# Antibody Fv designs against an Mce-associated membrane protein

The target was the Mce-associated membrane protein of Aeromicrobium sp. Root495.

Target sequence: MLANVAFLVVQDPSADALSEDEQTALTSAEARVGAMLTFSHSDLQADLSVARSNATGSFQKKYSRLLDSIVASSAGREKVTTRSVVTSAGVERTRGSSVTVLALVRSTTTVGSRKPAAEQLQLRVTLRPVQGQWLISDLRPI

Starting Fv, numbered sequentially along each chain: VH: QVQLVQSGAEVAKPGTSVKLSCKASGYASAATYIQWVKQRPGQGLEWIGTIRPADGRTGYAQKFQGKATLTADKSSKTVYMHLSSLASEDSAVYYCARLASIVIFQNDYWGQGTSVTVSS VL: DIVMTQSHLSMSTSLGDPVSITCKASQDVYAFLAWYQQKPGQSPRRLIYSMGFQAIGVPDRFTGSGAGTDFTFTISSVQAEDLAVYYCQQEWSTPYTFGGGTKLEIK

Structure prediction before any mutation:
Amino acid sequence: MLANVAFLVVQDPSADALSEDEQTALTSAEARVGAMLTFSHSDLQADLSVARSNATGSFQKKYSRLLDSIVASSAGREKVTTRSVVTSAGVERTRGSSVTVLALVRSTTTVGSRKPAAEQLQLRVTLRPVQGQWLISDLRPI
Amino acid sequence: QVQLVQSGAEVAKPGTSVKLSCKASGYASAATYIQWVKQRPGQGLEWIGTIRPADGRTGYAQKFQGKATLTADKSSKTVYMHLSSLASEDSAVYYCARLASIVIFQNDYWGQGTSVTVSS
Amino acid sequence: DIVMTQSHLSMSTSLGDPVSITCKASQDVYAFLAWYQQKPGQSPRRLIYSMGFQAIGVPDRFTGSGAGTDFTFTISSVQAEDLAVYYCQQEWSTPYTFGGGTKLEIK
Repeated sequence: MLANVAFLVVQDPSADALSEDEQTALTSAEARVGAMLTFSHSDLQADLSVARSNATGSFQKKYSRLLDSIVASSAGREKVTTRSVVTSAGVERTRGSSVTVLALVRSTTTVGSRKPAAEQLQLRVTLRPVQGQWLISDLRPI
Repeated sequence: QVQLVQSGAEVAKPGTSVKLSCKASGYASAATYIQWVKQRPGQGLEWIGTIRPADGRTGYAQKFQGKATLTADKSSKTVYMHLSSLASEDSAVYYCARLASIVIFQNDYWGQGTSVTVSS
Repeated sequence: DIVMTQSHLSMSTSLGDPVSITCKASQDVYAFLAWYQQKPGQSPRRLIYSMGFQAIGVPDRFTGSGAGTDFTFTISSVQAEDLAVYYCQQEWSTPYTFGGGTKLEIK
């Protein structure tokens, strides 16, 4: 539908007008959200360590506890691998030092030797600057 | 846009059986499990069992072994629960649900419930 | 089977007040603990999953927390529409058992 292309050009040129912080936060969300939602049964501890490093604050603590629970659940269970990629993202708002990004994520799950199945997720991602890096301080479905 | 649509209310005599259905519009994953839950009038929720429609793998609460049997018809995207040897305690609303089973932020979907009334 | 115990069958509260509902598991369920809301005549709705994560469309006033086998569901400021029965459920090991429910009543 060509109307969608015209809509993007006319309504919101803000992609060219993002602040340096907003652009950096957006790029960070695109990379970090995928990493946080990607788990391989074959190297789970390493994948979870990387996943934790993308988060900060009270969210990191909550997320880390969930990841520990996943490790506990993996023994003797079916081999599950999930790969996630951010397919589209945009800045929703900036408030103080926090940037909120809306992201579409394709998550592909493989159970045992079955064919992979994909799902689309819609997420609101909040990022905060921490020692020169934009880390995820909240992640919610919308 | 997944929906779970359950079959209509059932009235049955003691000792007979009923087969309830739960039809999905667009299962998203071969990893999907459909849960079944019982609720007697004025009572709490009781987990019955689960089925993975992709291959028919099932699991049951011990209380429902022999009482409930879960099957799936992958081509029609329908799962079924067969309740045997009906008694008054089987009078309840029965729900099917697809509950997110992994840390990924996925939607839950519930059927509207099917009322089963066992009366002589 | 893992037994989930909600010690209060009902609780009364006033509009705008906080309320907390507790649930205890008979063994470790890690973070695999969910909270459900069920209004009269409706299907259950999962509000909280994995102990502290809100499901889609769930208002921020609904939160969950836990340590060990003790879990808490909190409504920070009760609204009229929150009149319902609340259930915990463990999702660690089949059968995925529910607590007995706690009915929230508005004074």

All structures and binding outcomes here were computed, and none was measured in an assay.

1. The first design, with leucine in place of heavy-chain Ala31 and glycine in place of light-chain Phe32, was predicted to leave binding about the same. Leucine extended from CDR-H1 to the target's strand residues Thr109 and Val111, whereas glycine gave up the ring's packing on helical Ser69 and Ser73. Gain and loss may have cancelled, and the starting design was kept.

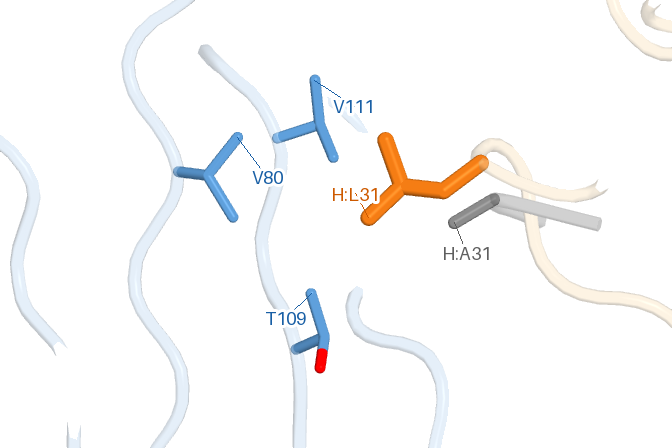
Leucine in place of heavy-chain Ala31 near target Val80, Thr109 and Val111, with the old side chain gray, the new one orange and target residues blue. The close-ups each come from a single predicted structure, whose polar contacts are dashed; a bond that most other predictions lack is treated as absent in the text.

2. The binder received alanine in place of heavy-chain Val103 and glycine in place of light-chain Phe32, and its predicted grip loosened. Alanine lost valine's contact with target Phe39, while glycine only grazed target Ser69. Here no enlarged side chain offset the missing ring, and neither replacement was kept.

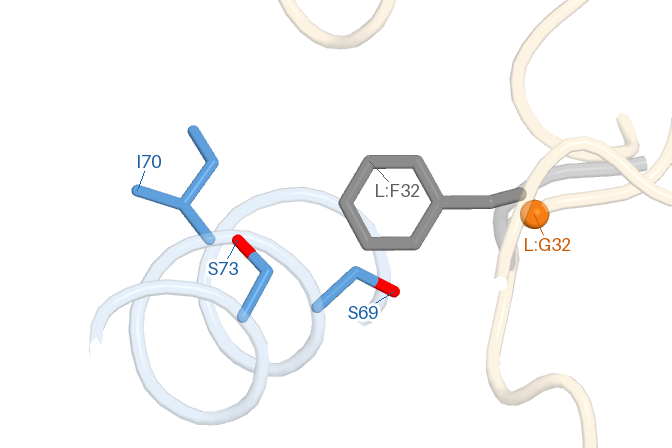
Glycine in place of light-chain Phe32 near target Ser69, Ile70 and Ser73.

3. Serine in place of heavy-chain Thr32, leucine in place of heavy-chain Pro53 and threonine in place of heavy-chain Ile102 produced tighter predicted binding. Only position 102, in CDR-H3, touched the target, shifting from a glancing contact with Val80 toward Ser107, Thr109 and Glu119. A hydroxyl plausibly suited these polar neighbours, although heavy-chain Gln106 lost its hydrogen bond to target Glu119. All three replacements were carried forward, their separate effects unknown.

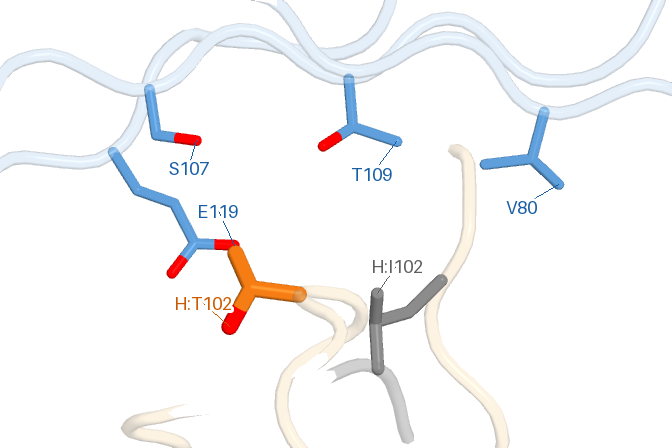
Threonine in place of heavy-chain Ile102 near target Val80, Ser107, Thr109 and Glu119.

4. With alanine in place of light-chain Met51 and phenylalanine in place of light-chain Trp92, predicted affinity was compromised. Methionine had lain against target Arg65, which alanine could not reach. The smaller ring kept target Ser73 and made a backbone hydrogen bond to Arg77, but left Ala72. Thinner coverage of the helix probably cost binding, and design 3 remained the best design so far.

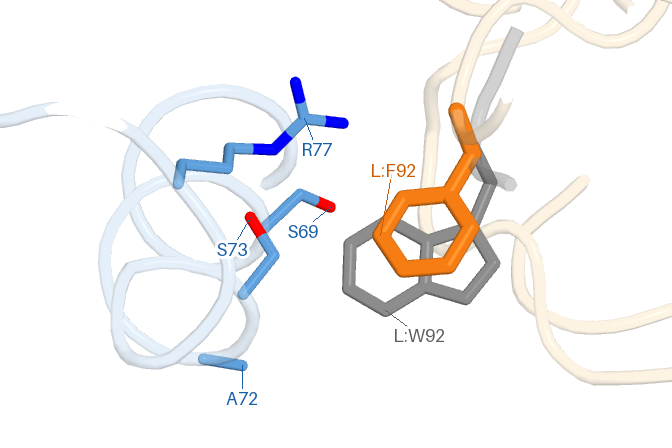
Phenylalanine in place of light-chain Trp92 near target Ser69, Ala72, Ser73 and Arg77.

5. Lysine in place of heavy-chain Arg52, with proline in place of light-chain Ile56, was predicted to be strongly destabilizing for binding. Arginine had formed a salt bridge with target Glu78, and isoleucine had rested on Pro141. Lysine keeps the charge with less reach, and proline constrains the backbone, but no reliable complex emerged to show which mattered. Both were discarded.

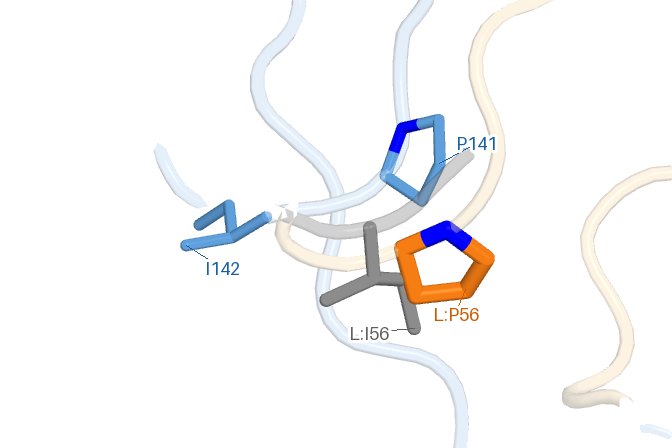
Proline in place of light-chain Ile56 near target Pro141 and Ile142.

6. The design with phenylalanine in place of heavy-chain Ile104, proline in place of light-chain Tyr30 and isoleucine in place of light-chain Phe32 lost much of its predicted affinity. Ile104 had fitted against target Leu37 and Leu66, while the two CDR-L1 rings had covered Ser69, Ala72 and Ser73. The binder could no longer be placed with confidence, leaving the cause unresolved, and design 3 stood.

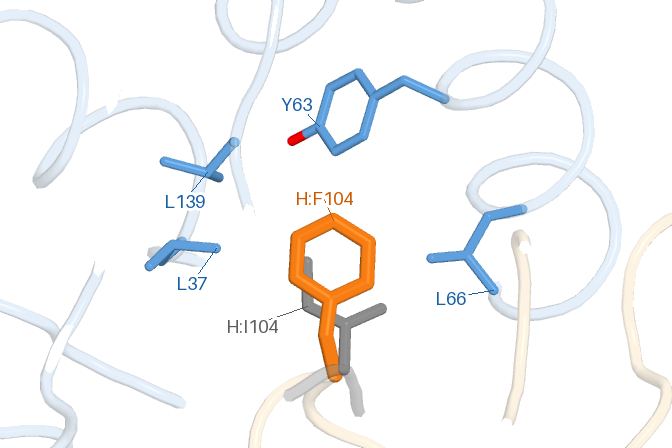
Phenylalanine in place of heavy-chain Ile104 near target Leu37, Tyr63, Leu66 and Leu139.

7. Tyrosine in place of heavy-chain Asn107 and alanine in place of light-chain Gly52 were together predicted to enhance binding. Tyrosine brushed target Leu121 and Pro141, where asparagine had made no steady contact. Alanine preserved the backbone hydrogen bond to target Lys62 and added packing against it, while heavy-chain Thr102 gained a hydrogen bond to target Glu119. These modest additions may have acted together, and this became the best design so far.

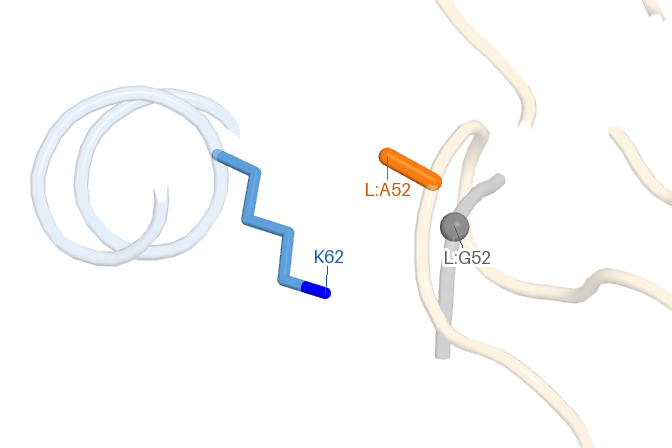
Alanine in place of light-chain Gly52 beside target Lys62.

8. The binder was altered by leucine in place of light-chain Tyr30 and asparagine in place of light-chain Gln54, and its modelled grip loosened greatly. Leucine held target Ser69 but lost Ala72, and the shorter amide lost faint contacts with Lys62 and Arg140. The heavy-chain Thr102 hydrogen bond to target Glu119 also vanished, suggesting a wider shift. Design 7 was retained.

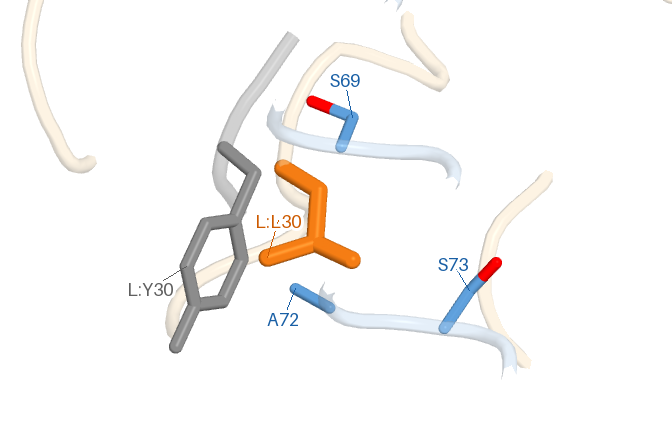
Leucine in place of light-chain Tyr30 near target Ser69, Ala72 and Ser73.

9. Glutamine in place of heavy-chain Phe105 and tyrosine in place of light-chain Phe53 produced far weaker predicted binding. Phe105 had occupied a hydrophobic patch formed by target Leu37, Leu121, Leu123, Leu139 and Pro141, and Phe53 had lain on Lys62 and Leu66. Adding polar groups at such sites was probably costly, although no dependable binding arrangement was found. Neither replacement was kept.

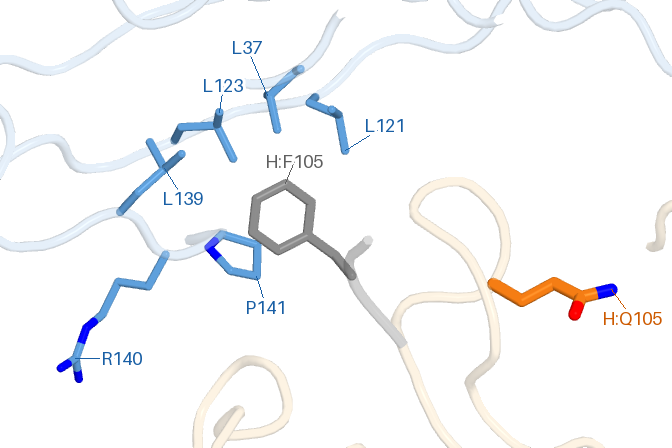
Glutamine in place of heavy-chain Phe105, laid onto the earlier design's pose, near target Leu37, Leu121, Leu123, Leu139 and Pro141.

10. For tryptophan in place of heavy-chain Phe105 with valine in place of light-chain Ile56, predicted affinity was severely compromised. Tryptophan hydrogen-bonded to the backbone of target Leu139 but lost Leu121, and valine kept Pro141 but lost Ile142. Salt bridges gained by CDR-H2 did not compensate, suggesting that close nonpolar fit mattered more. Design 7 remained the best design so far.

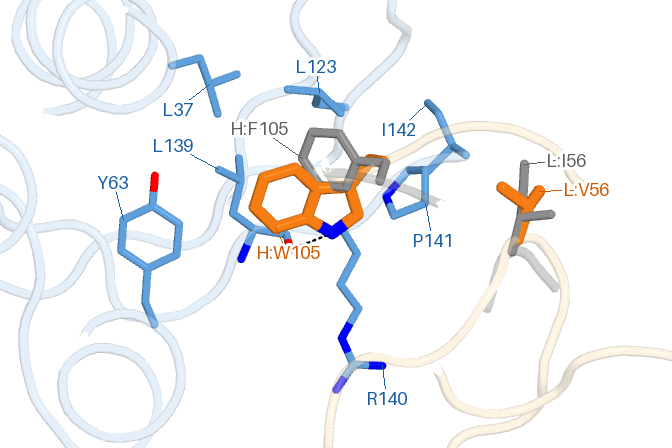
Tryptophan in place of heavy-chain Phe105 and valine in place of light-chain Ile56 near target Leu37, Leu123, Leu139, Pro141 and Ile142.

11. Isoleucine in place of heavy-chain Val103, leucine in place of heavy-chain Ile104 and glutamine in place of light-chain Ile56 were predicted to destabilize binding greatly. Position 103 moved from target Leu37 and Thr82 to Ile70. The other two kept their partners, and glutamine added a hydrogen bond to the backbone of target Ile142. The contacts did not explain so large a loss, and the design was dropped.

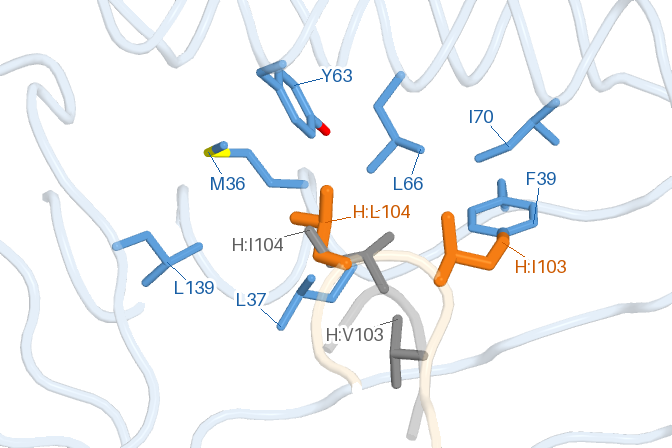
Leucine in place of heavy-chain Ile104 and isoleucine in place of heavy-chain Val103 near target Leu37, Tyr63, Leu66 and Ile70.

12. The design with methionine in place of heavy-chain Thr102 and tyrosine in place of heavy-chain Ile104 fell sharply in predicted affinity. Methionine lacked a hydroxyl to bond with target Glu119, and tyrosine brought a bulky, partly polar ring where isoleucine had met Leu37, Tyr63 and Leu66. Either might have disrupted the fit, but the modelled complex was too uncertain to tell. Design 7 stood.

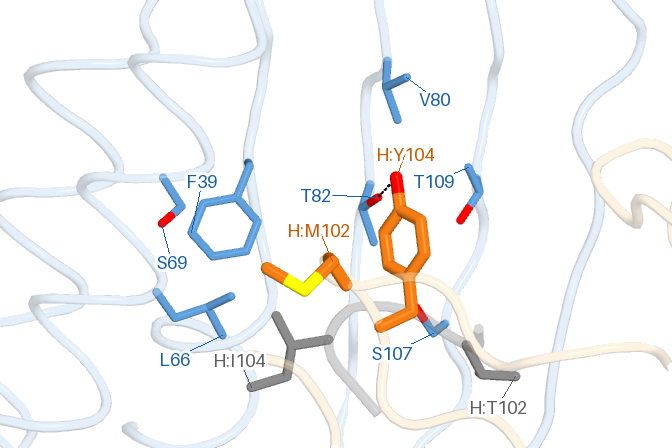
Tyrosine in place of heavy-chain Ile104 and methionine in place of heavy-chain Thr102 near target Phe39, Leu66, Thr82, Ser107 and Thr109.

13. Leucine in place of heavy-chain Ala31 and alanine in place of heavy-chain Val103 were predicted to enhance binding. Leucine reached target Val80, Thr109 and Val111, filling a strand surface that alanine had left open, while Ala103 kept Leu37 and released Thr82. Each replacement had earlier been paired with glycine at light-chain position 32, which may have masked a benefit. Both were carried forward.

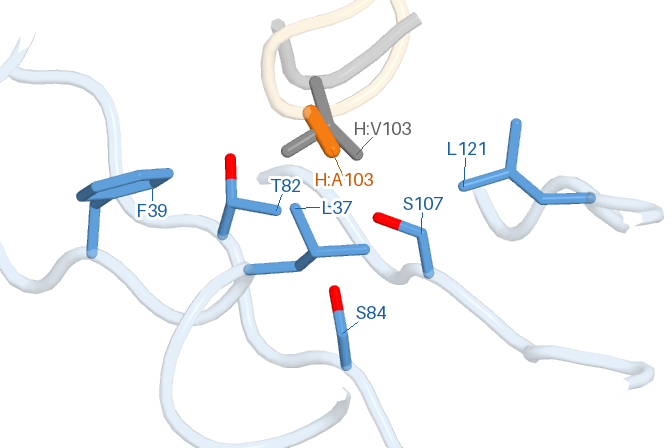
Alanine in place of heavy-chain Val103 near target Leu37, Phe39 and Thr82.

14. The binder received tyrosine in place of heavy-chain Ala103, tryptophan in place of heavy-chain Ile104 and tryptophan in place of light-chain Ile56, and its computed grip slackened drastically. The original residues had nestled against target Leu37, Phe39, Leu66, Pro141 and Ile142. The large rings may have crowded these sites, though no trustworthy structure resulted. Design 13 was retained.

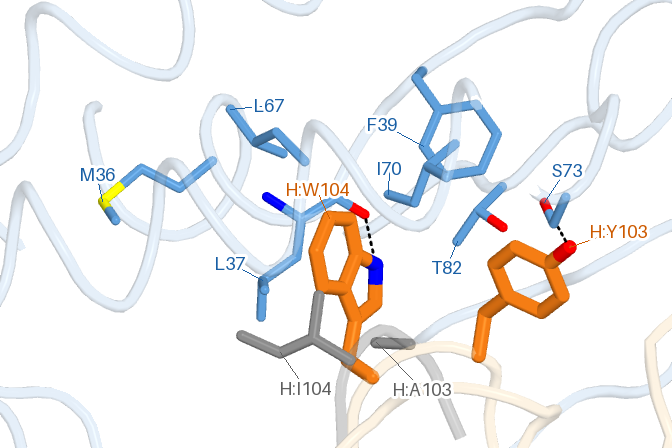
Tryptophan in place of heavy-chain Ile104 and tyrosine in place of heavy-chain Ala103 near target Met36, Leu37, Phe39 and Ile70.

15. Asparagine in place of heavy-chain Ala103, isoleucine in place of heavy-chain Phe105 and methionine in place of light-chain Ala31 produced much weaker predicted binding. These put an amide beside target Leu37, took the ring from the hydrophobic patch, and enlarged a residue whose backbone had bonded to target Ser69. With the binder's placement uncertain, none could be singled out, and all were discarded.

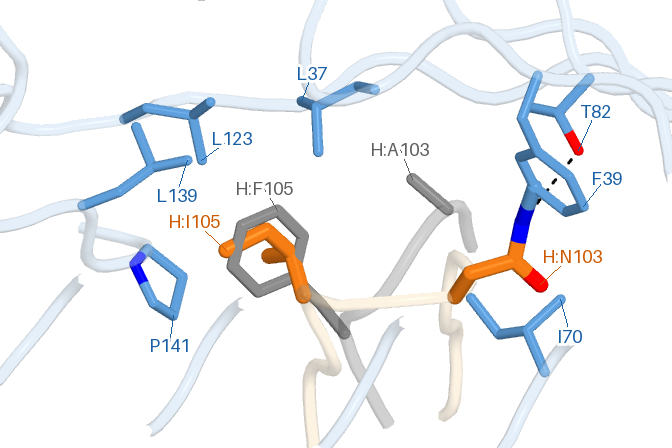
Isoleucine in place of heavy-chain Phe105 and asparagine in place of heavy-chain Ala103 near target Leu37, Phe39, Leu123, Leu139 and Pro141.

Design 13 was the best overall, with a confidently modelled interface and far better predicted binding than the start. It carried heavy-chain Leu31, Ser32, Leu53, Thr102, Ala103 and Tyr107, and light-chain Ala52.

Final Fv: VH: QVQLVQSGAEVAKPGTSVKLSCKASGYASALSYIQWVKQRPGQGLEWIGTIRLADGRTGYAQKFQGKATLTADKSSKTVYMHLSSLASEDSAVYYCARLASTAIFQYDYWGQGTSVTVSS VL: DIVMTQSHLSMSTSLGDPVSITCKASQDVYAFLAWYQQKPGQSPRRLIYSMAFQAIGVPDRFTGSGAGTDFTFTISSVQAEDLAVYYCQQEWSTPYTFGGGTKLEIK

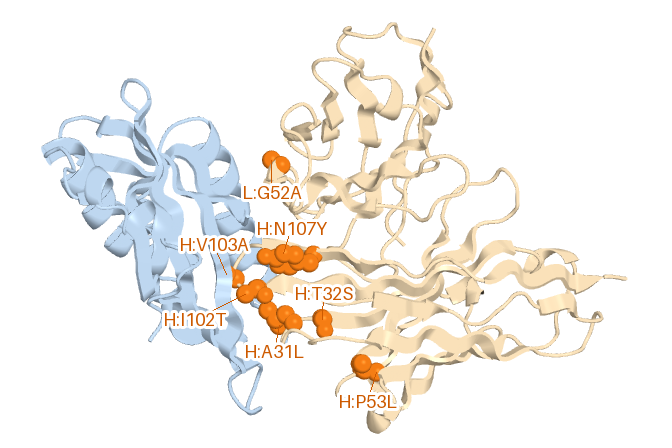
The final complex, with the target pale blue, the binder pale orange and side chains differing from the start as orange spheres.

The predictions favored a closely fitted CDR-H3: heavy-chain Phe105 on the target's hydrophobic patch, Ile104 against target Leu37 and Leu66, a small residue at 103, and the Thr102 hydroxyl toward target Glu119. Around it, they favored heavy-chain Leu31 on the target's strands and Arg52 opposite target Glu78. On the light chain, they favored aromatic Tyr30, Phe32, Phe53 and Trp92, with Met51 and a small Ala52, along the target's helical surface, and Ile56 on target Pro141 and Ile142.

They disfavored aromatic bulk at heavy-chain positions 103 and 104, loss of the CDR-L1 rings, and every tested replacement of heavy-chain Phe105 or light-chain Ile56. Extra hydrogen bonds or salt bridges did not rescue designs with altered nonpolar packing. Because replacements always came in groups, each single-position preference remained an inference.